Side-chain substitutions in a minibinder against nucleoid-associated protein COX41_03405

The surface that the binder covers on the bacterial nucleoid-associated protein COX41_03405 is largely helical and rich in methionine. It runs along the target's N-terminal helix and takes in a central loop, a later helix and the C-terminal tail. The binder, a 76-residue minibinder, meets it mainly with its second and third helices.

Target sequence: MFDKMKQLMEMQKKMQEMKRELDNTNFEIASSDGLVKITMNGAQEVKDIIIQAGIQGLEKATLEKALKDAYNRAIKRSHELAAQKMKDITGFNIPGWL

Starting binder sequence: SESPEEARAKVKKFLKENDAKLQALKKAGDAQGRIALFEHVLESSRDMEANSPVSEELQDELMDFLKKIFQALINQ

A model of the two together, with the target as the first chain:
């Protein structure tokens, strides 16, 4: 009927393609105060960090909080992006599963 | 090579340990971790077959677990 080894190979190929798509999909997220903007991809690689205000007169603790907030928001967004990509796999149809 | 009972025990232990990981990743909302877990289970399943072919029953259990991880991603 169906070759289970062939199904495993098709699953692996699709997962590799999705991981490649995640690597190539960038998004931007800012801290809640707007001070820091992070560009990250779907594989959670930071591509850029921009401090959107001049740093003269900027308190260290304020910047550290904004960096933490932006990074944590970016990580959460990366998980949402990954989940969306999995939902969008309409071609990820393995015979005998559906 | 292994006895059928030993092979079954290894697969059952593998599934139990990785199901615990799946539940932790779901609680954390870690979709990237669940994708990595899917690939790990898939690669490990292929390695098990290459080294000591498992019974069709155990193959079906591994495939059902892969489907479980995939459905957890869709429903989160």
């Amino acid at each position: 009927m169906f070759d289970k080894m062939k199904q495993l190979m098709e699953m692996q190929k699709k997962m590799q393609e999705m991981k490649r798509e995640l690597d190539n999909t960038n998004f931007e997220i800012a801290s809640s105060d707007g001070l820091v903007k992070i560009t990250m991809n779907g594989a959670q690689e930071v591509k850029d960090i921009i401090i959107q205000a001049g740093i003269q007169g900027l308190e260290k603790a304020t910047l550290e909080k904004a960096l933490k907030d932006a990074y944590n928001r970016a990580i959460k967004r990366s998980h949402e992006l990954a989940a969306q990509k999995m939902k969008d796999i309409t071609g990820f149809n393995i015979p005998g599963w559906l | 090579s292994e006895s059928p009972e030993e092979a079954r025990a290894k697969v059952k232990k593998f599934l139990k340990e990785n199901d615990a990981k799946l539940q932790a990743l779901k609680k954390a909302g870690d979709a990237q971790g669940r994708i990595a877990l899917f690939e790990h289970v898939l690669e490990s399943s292929r390695d098990m077959e290459a080294n000591s072919p498992v019974s069709e029953e155990l193959q079906d259990e591994l495939m059902d677990f892969l489907k479980k991880i995939f459905q957890a991603l869709i429903n989160q």

All structures and binding outcomes here come from prediction, and none is measured. Each trial modifies the best design so far, called the reference, and is compared with it. Substitutions are always in the binder.

The first trial combines R46I in helix 2 with L73I in helix 3, and the predicted effect on affinity is strongly beneficial. Arg46 hydrogen-bonds to the target's Gln12, whereas Ile46 lies against Met5, Leu8 and Gln12. Position 73 touches the target's Met86 as either leucine or isoleucine. A nonpolar side chain plausibly suits the greasy N-terminal helix better than a charged one, although neither substitution is tested alone. Both are carried forward.

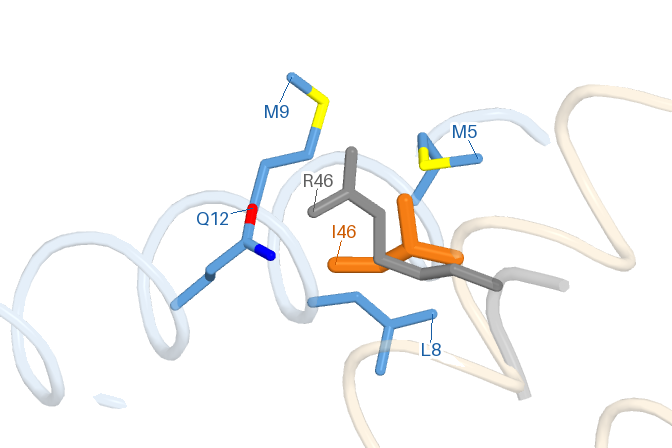
R46I beside target Met5, Leu8, Met9 and Gln12, with the old side chain in gray, the new one in orange and target residues in blue. Only one of the repeated predictions is pictured each time, with dashes for its possible hydrogen bonds; only those that persist from model to model count as bonds in the text.

With E49Q and F70L, the modelled interaction is essentially undisturbed. Glu49 rests on the target's Met5, while Gln49 only grazes Met5 and Leu8. Leu70 keeps the phenylalanine's contacts with target Met86, Thr90 and Trp97 and adds Leu98, suggesting that an aliphatic side chain can stand in for the ring. The reference is unchanged.

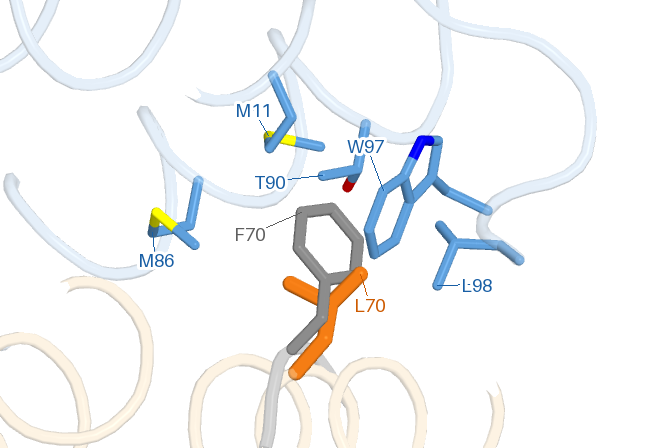
F70L among target Met11, Met86, Thr90, Trp97 and Leu98.

The F70I variant is predicted to bind the target about as well as the reference. Isoleucine still reaches target Met86, Thr90 and Trp97, although the binder's Phe38 leaves Met86 and its Gln71 loses a hydrogen bond to the Trp97 backbone. This single substitution indicates more directly that position 70 need not be aromatic. It is not retained.

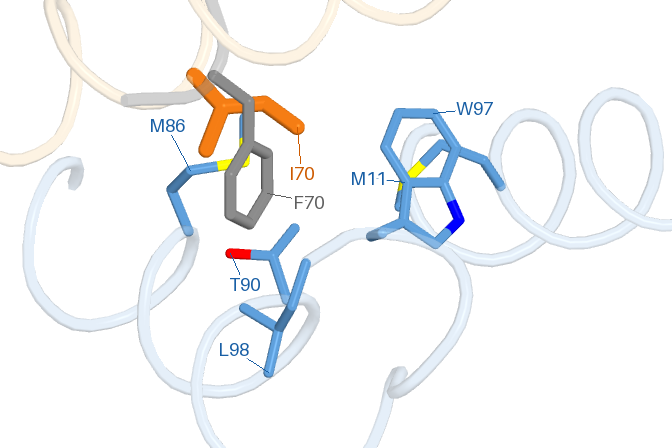
F70I among target Met11, Met86, Thr90, Trp97 and Leu98.

For Q59E, in helix 3, computed binding is steady. Gln59 lies against the target's Lys4, and Glu59 touches both Lys4 and Met1. A carboxylate near a lysine might be expected to help, but no salt bridge forms between them in the model. Glutamine stays.

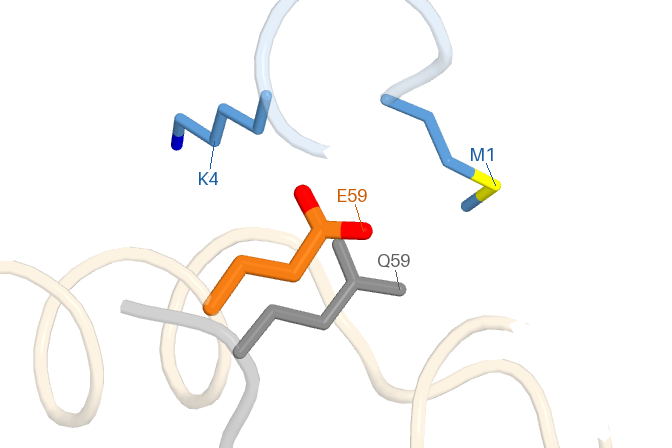
Q59E beside target Met1 and Lys4.

The next trial makes K67R, and no effect on affinity is expected. Arginine keeps the lysine's contact with the target's Trp97 and adds a hydrogen bond to the Gly96 backbone, while the binder's Met63 loses touch with Trp97. A bond to the tail may be worth little when water can satisfy the same groups. The reference keeps Lys67.

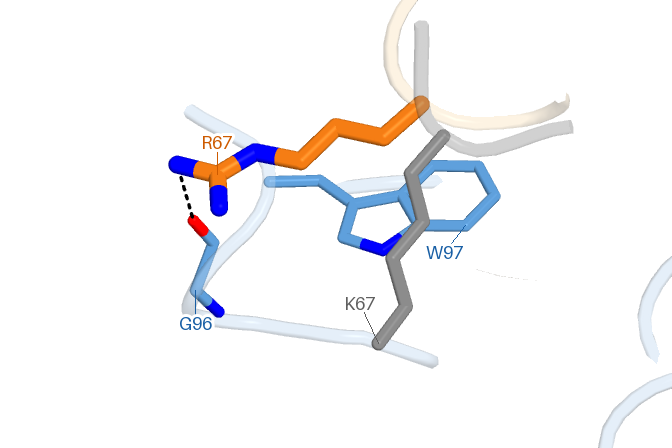
K67R beside target Gly96 and Trp97.

Owing to L66F and I73A together, the predicted interaction is severely undermined. Phe66 preserves the leucine's contact with target Trp97 and also reaches Leu8, and Ala73 still touches Met86. Elsewhere, the binder's Glu39 parts from target Met15. These modest shifts do not explain so large a loss. Alanine may cover Met86 too thinly, or the ring may crowd position 66, but the trial cannot separate the two. Both are discarded.

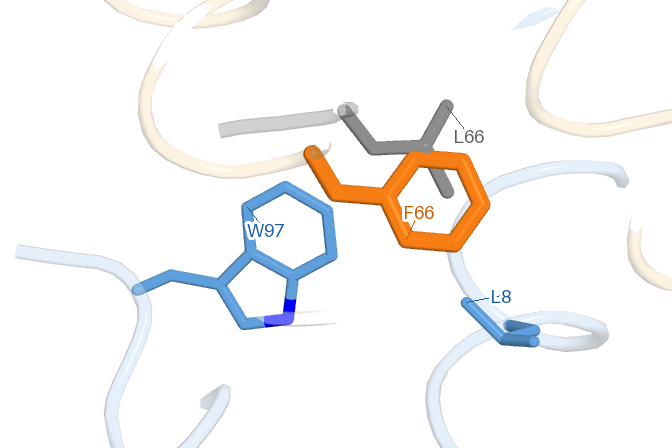
L66F with target Leu8 and Trp97.

The Q71K variant is expected to bind much as the reference does. Gln71 hydrogen-bonds to the backbone of the target's Trp97 and leans on Leu98, whereas lysine merely brushes Trp97. These contacts with the tail therefore appear dispensable, but the substitution offers no gain and is set aside.

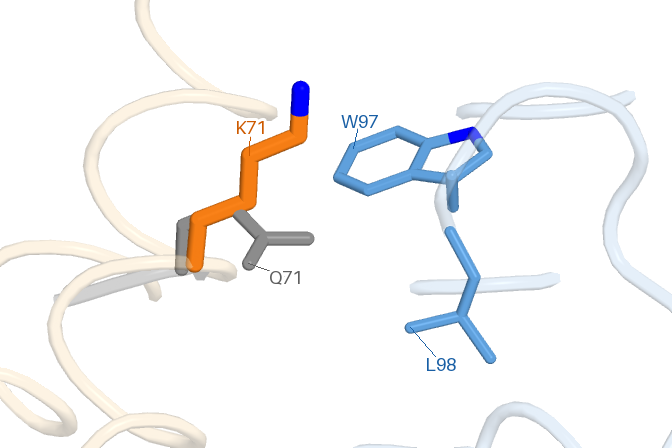
Q71K beside target Trp97 and Leu98.

For E39M, in helix 2, predicted binding holds level. Glu39 touches the target's Met15 and forms a salt bridge with Lys19, and methionine keeps only the Met15 contact. The ion pair may contribute little once the cost of desolvating its charges is paid, or nonpolar contact may compensate for its loss. Glu39 remains.

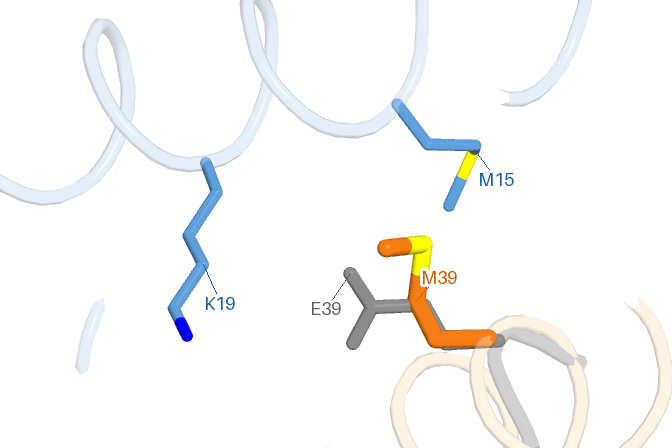
E39M beside target Met15 and Lys19.

Pairing K67E with F70Y has no appreciable effect on computed affinity. Position 67 shifts from the target's Trp97 to Leu98. Tyr70 keeps Met86, exchanges Trp97 for Phe92, and hydrogen-bonds to Thr90 and the Phe92 backbone. The binder's Met63 and Leu66 also lose Trp97, so the new polar bonds may only offset poorer burial of that tryptophan. Neither substitution is kept.

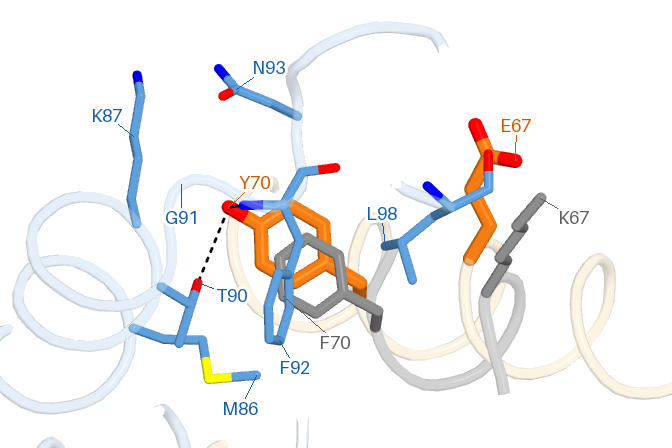
F70Y and K67E with target residues including Met86, Thr90, Phe92 and Leu98.

Through E49F and F70A, the modelled interaction is reinforced. Where Glu49 touches only the target's Met5, Phe49 spreads across Lys4, Met5 and Leu8. Ala70 gives up Thr90 and Trp97 but holds Met86. A reasonable inference is that added hydrophobic cover on the N-terminal helix matters more than the contacts surrendered near the tail, although the smaller residue at 70 could itself help. This variant becomes the reference.

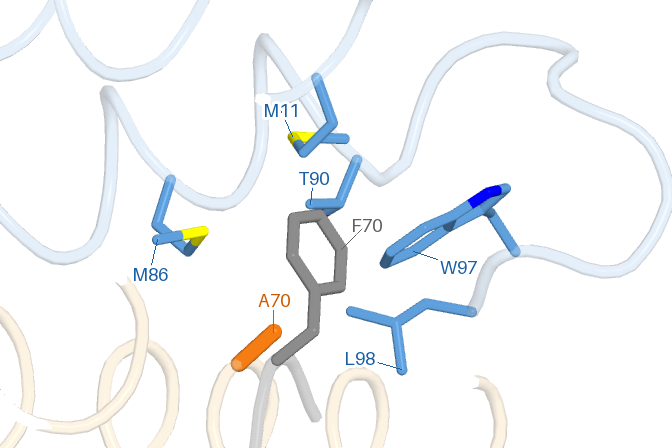
F70A among target Met11, Met86, Thr90, Trp97 and Leu98.

The variant carrying F38V and I73F is predicted to bind the target less well. Phe38 spans target Met11, Met15 and Met86, and the shorter valine no longer reaches Met11. Phe73 adds Ala83 and Lys87 to its Met86 contact, but the binder's Ala70 loses Met86. Methionine associates favorably with aromatic rings, so removing Phe38 may be costly, though bulk at 73 could also be responsible. The reference stands.

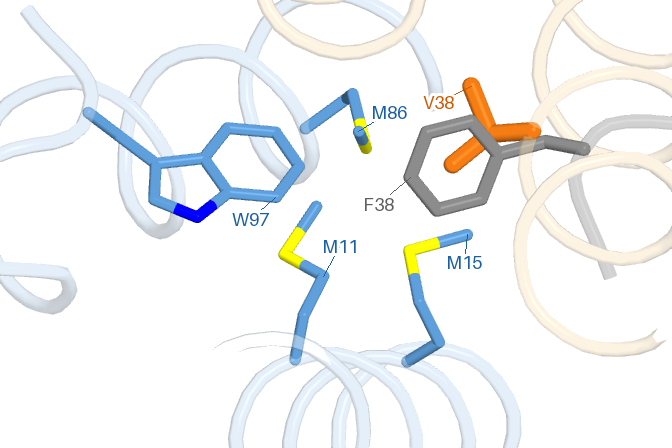
F38V among target Met11, Met15, Met86 and Trp97.

For I46Y with L66V, expected binding is steady. Ile46 in the current reference contacts target Leu8, Met9 and Gln12, while tyrosine covers Met5, Leu8 and Met9. Valine at 66 keeps the leucine's contact with Trp97. Unless opposing effects cancel, position 46 accepts either a ring or a branched chain as its nonpolar surface. The pair is not adopted.

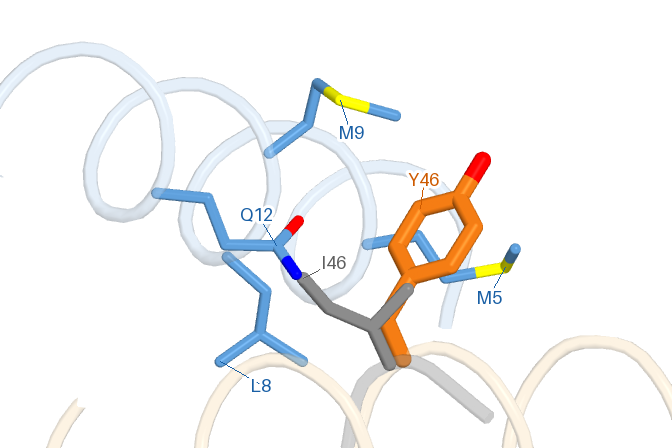
I46Y beside target Met5, Leu8, Met9 and Gln12.

The predicted effect of L42Y and A70H on affinity is detrimental. Leu42 sits among the target's Leu8, Met11 and Gln12, and tyrosine loses Met11. His70 leaves Met86, touches Met11 and hydrogen-bonds to Thr90 and Trp97, while the binder's Phe38 also loses Met86. Because position 70 tolerates several larger residues in earlier trials, a poor fit of Tyr42 is plausible, but a penalty for burying histidine cannot be excluded. Neither is carried forward.

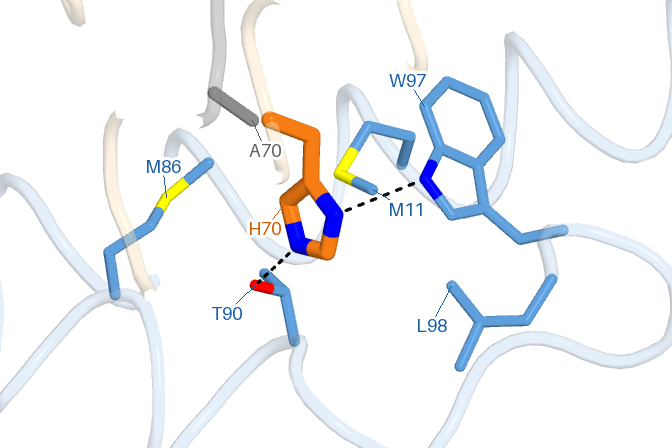
A70H among target Met11, Met86, Thr90, Trp97 and Leu98.

As a result of F49A and I74L, the computed interaction is greatly weakened. Alanine retains only a glancing contact with the target's Met5, where phenylalanine covers Lys4, Met5 and Leu8. Leu74 keeps Lys87 but trades Met86 for Phe92, and the binder's Ala70 loses Met86 too. Nonpolar contact thus thins on both target helices, and either loss could dominate. The reference is retained.

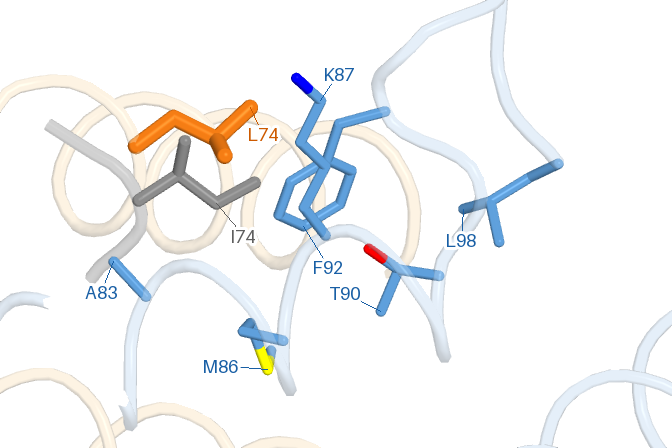
I74L with target residues including Met86, Lys87 and Phe92.

The F49V variant binds the target about the same as the reference, according to the prediction. Valine keeps target Met5 while giving up Lys4 and Leu8, and the binder's Ser45 now meets Leu8. The ring is therefore not essential, and the preceding loss may reflect alanine being too small, the change at 74, or both. Phe49 stays.

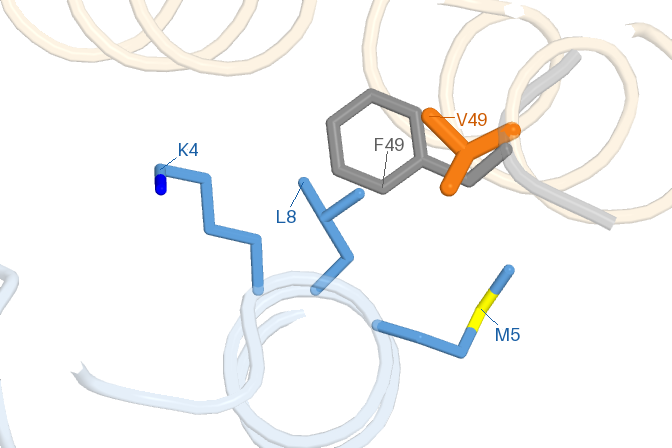
F49V beside target Lys4, Met5 and Leu8.

For A31V, at the start of helix 2, predicted binding is higher. Both alanine and valine rest against the target's His79, and the binder's Gln76 gains a contact with target Ala83. Valine's additional methyl groups may cover the histidine ring more fully, although the contacts alone do not establish this. The gain belongs to this single substitution, which is kept.

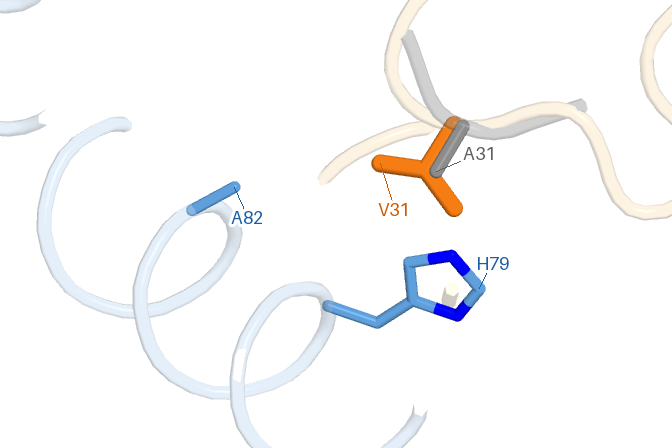
A31V beside target His79 and Ala82.

The best design overall carries A31V, R46I, E49F, F70A and L73I. It is predicted to bind far better than the starting design, and its interface is modelled with confidence.

Final binder sequence: SESPEEARAKVKKFLKENDAKLQALKKAGDVQGRIALFEHVLESSIDMFANSPVSEELQDELMDFLKKIAQAIINQ

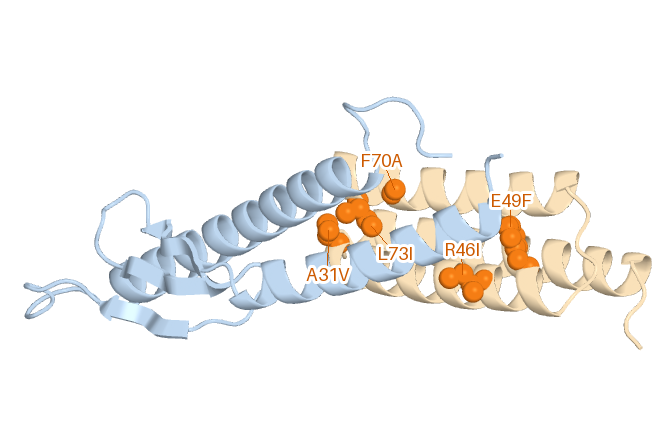
The final complex, with the target in pale blue, the binder in pale orange and the side chains that differ from the start as orange spheres.

Against this target, the predictions favor nonpolar cover of the methionine-rich helices. Binder Ile35, Phe38, Leu42, Ile46 and Phe49 form a ridge along the target's N-terminal helix, from Met18 back to Lys4, supported by binder Met63. Hydrophobic side chains suit positions 46 and 49, where tyrosine and valine, respectively, appear acceptable too. On the target's later helix, the favored arrangement places binder Val31 against His79, and Ile73 and Ile74 against Met86, with alanine sufficient at 70. Salt bridges from binder Glu39 and Asp60 to target Lys19 and Lys4 flank this core, though the first is replaceable and the second untested.

The predictions give no reward for extra charge at 59 or for new hydrogen bonds to the target's tail. They disfavor the pairs L66F with I73A, F49A with I74L, F38V with I73F, and L42Y with A70H. Since none of these losses is traced to one substitution, the cautious course is to keep Phe38, Leu42, Ile73 and Ile74, and to avoid a ring at 66 or alanine at 49.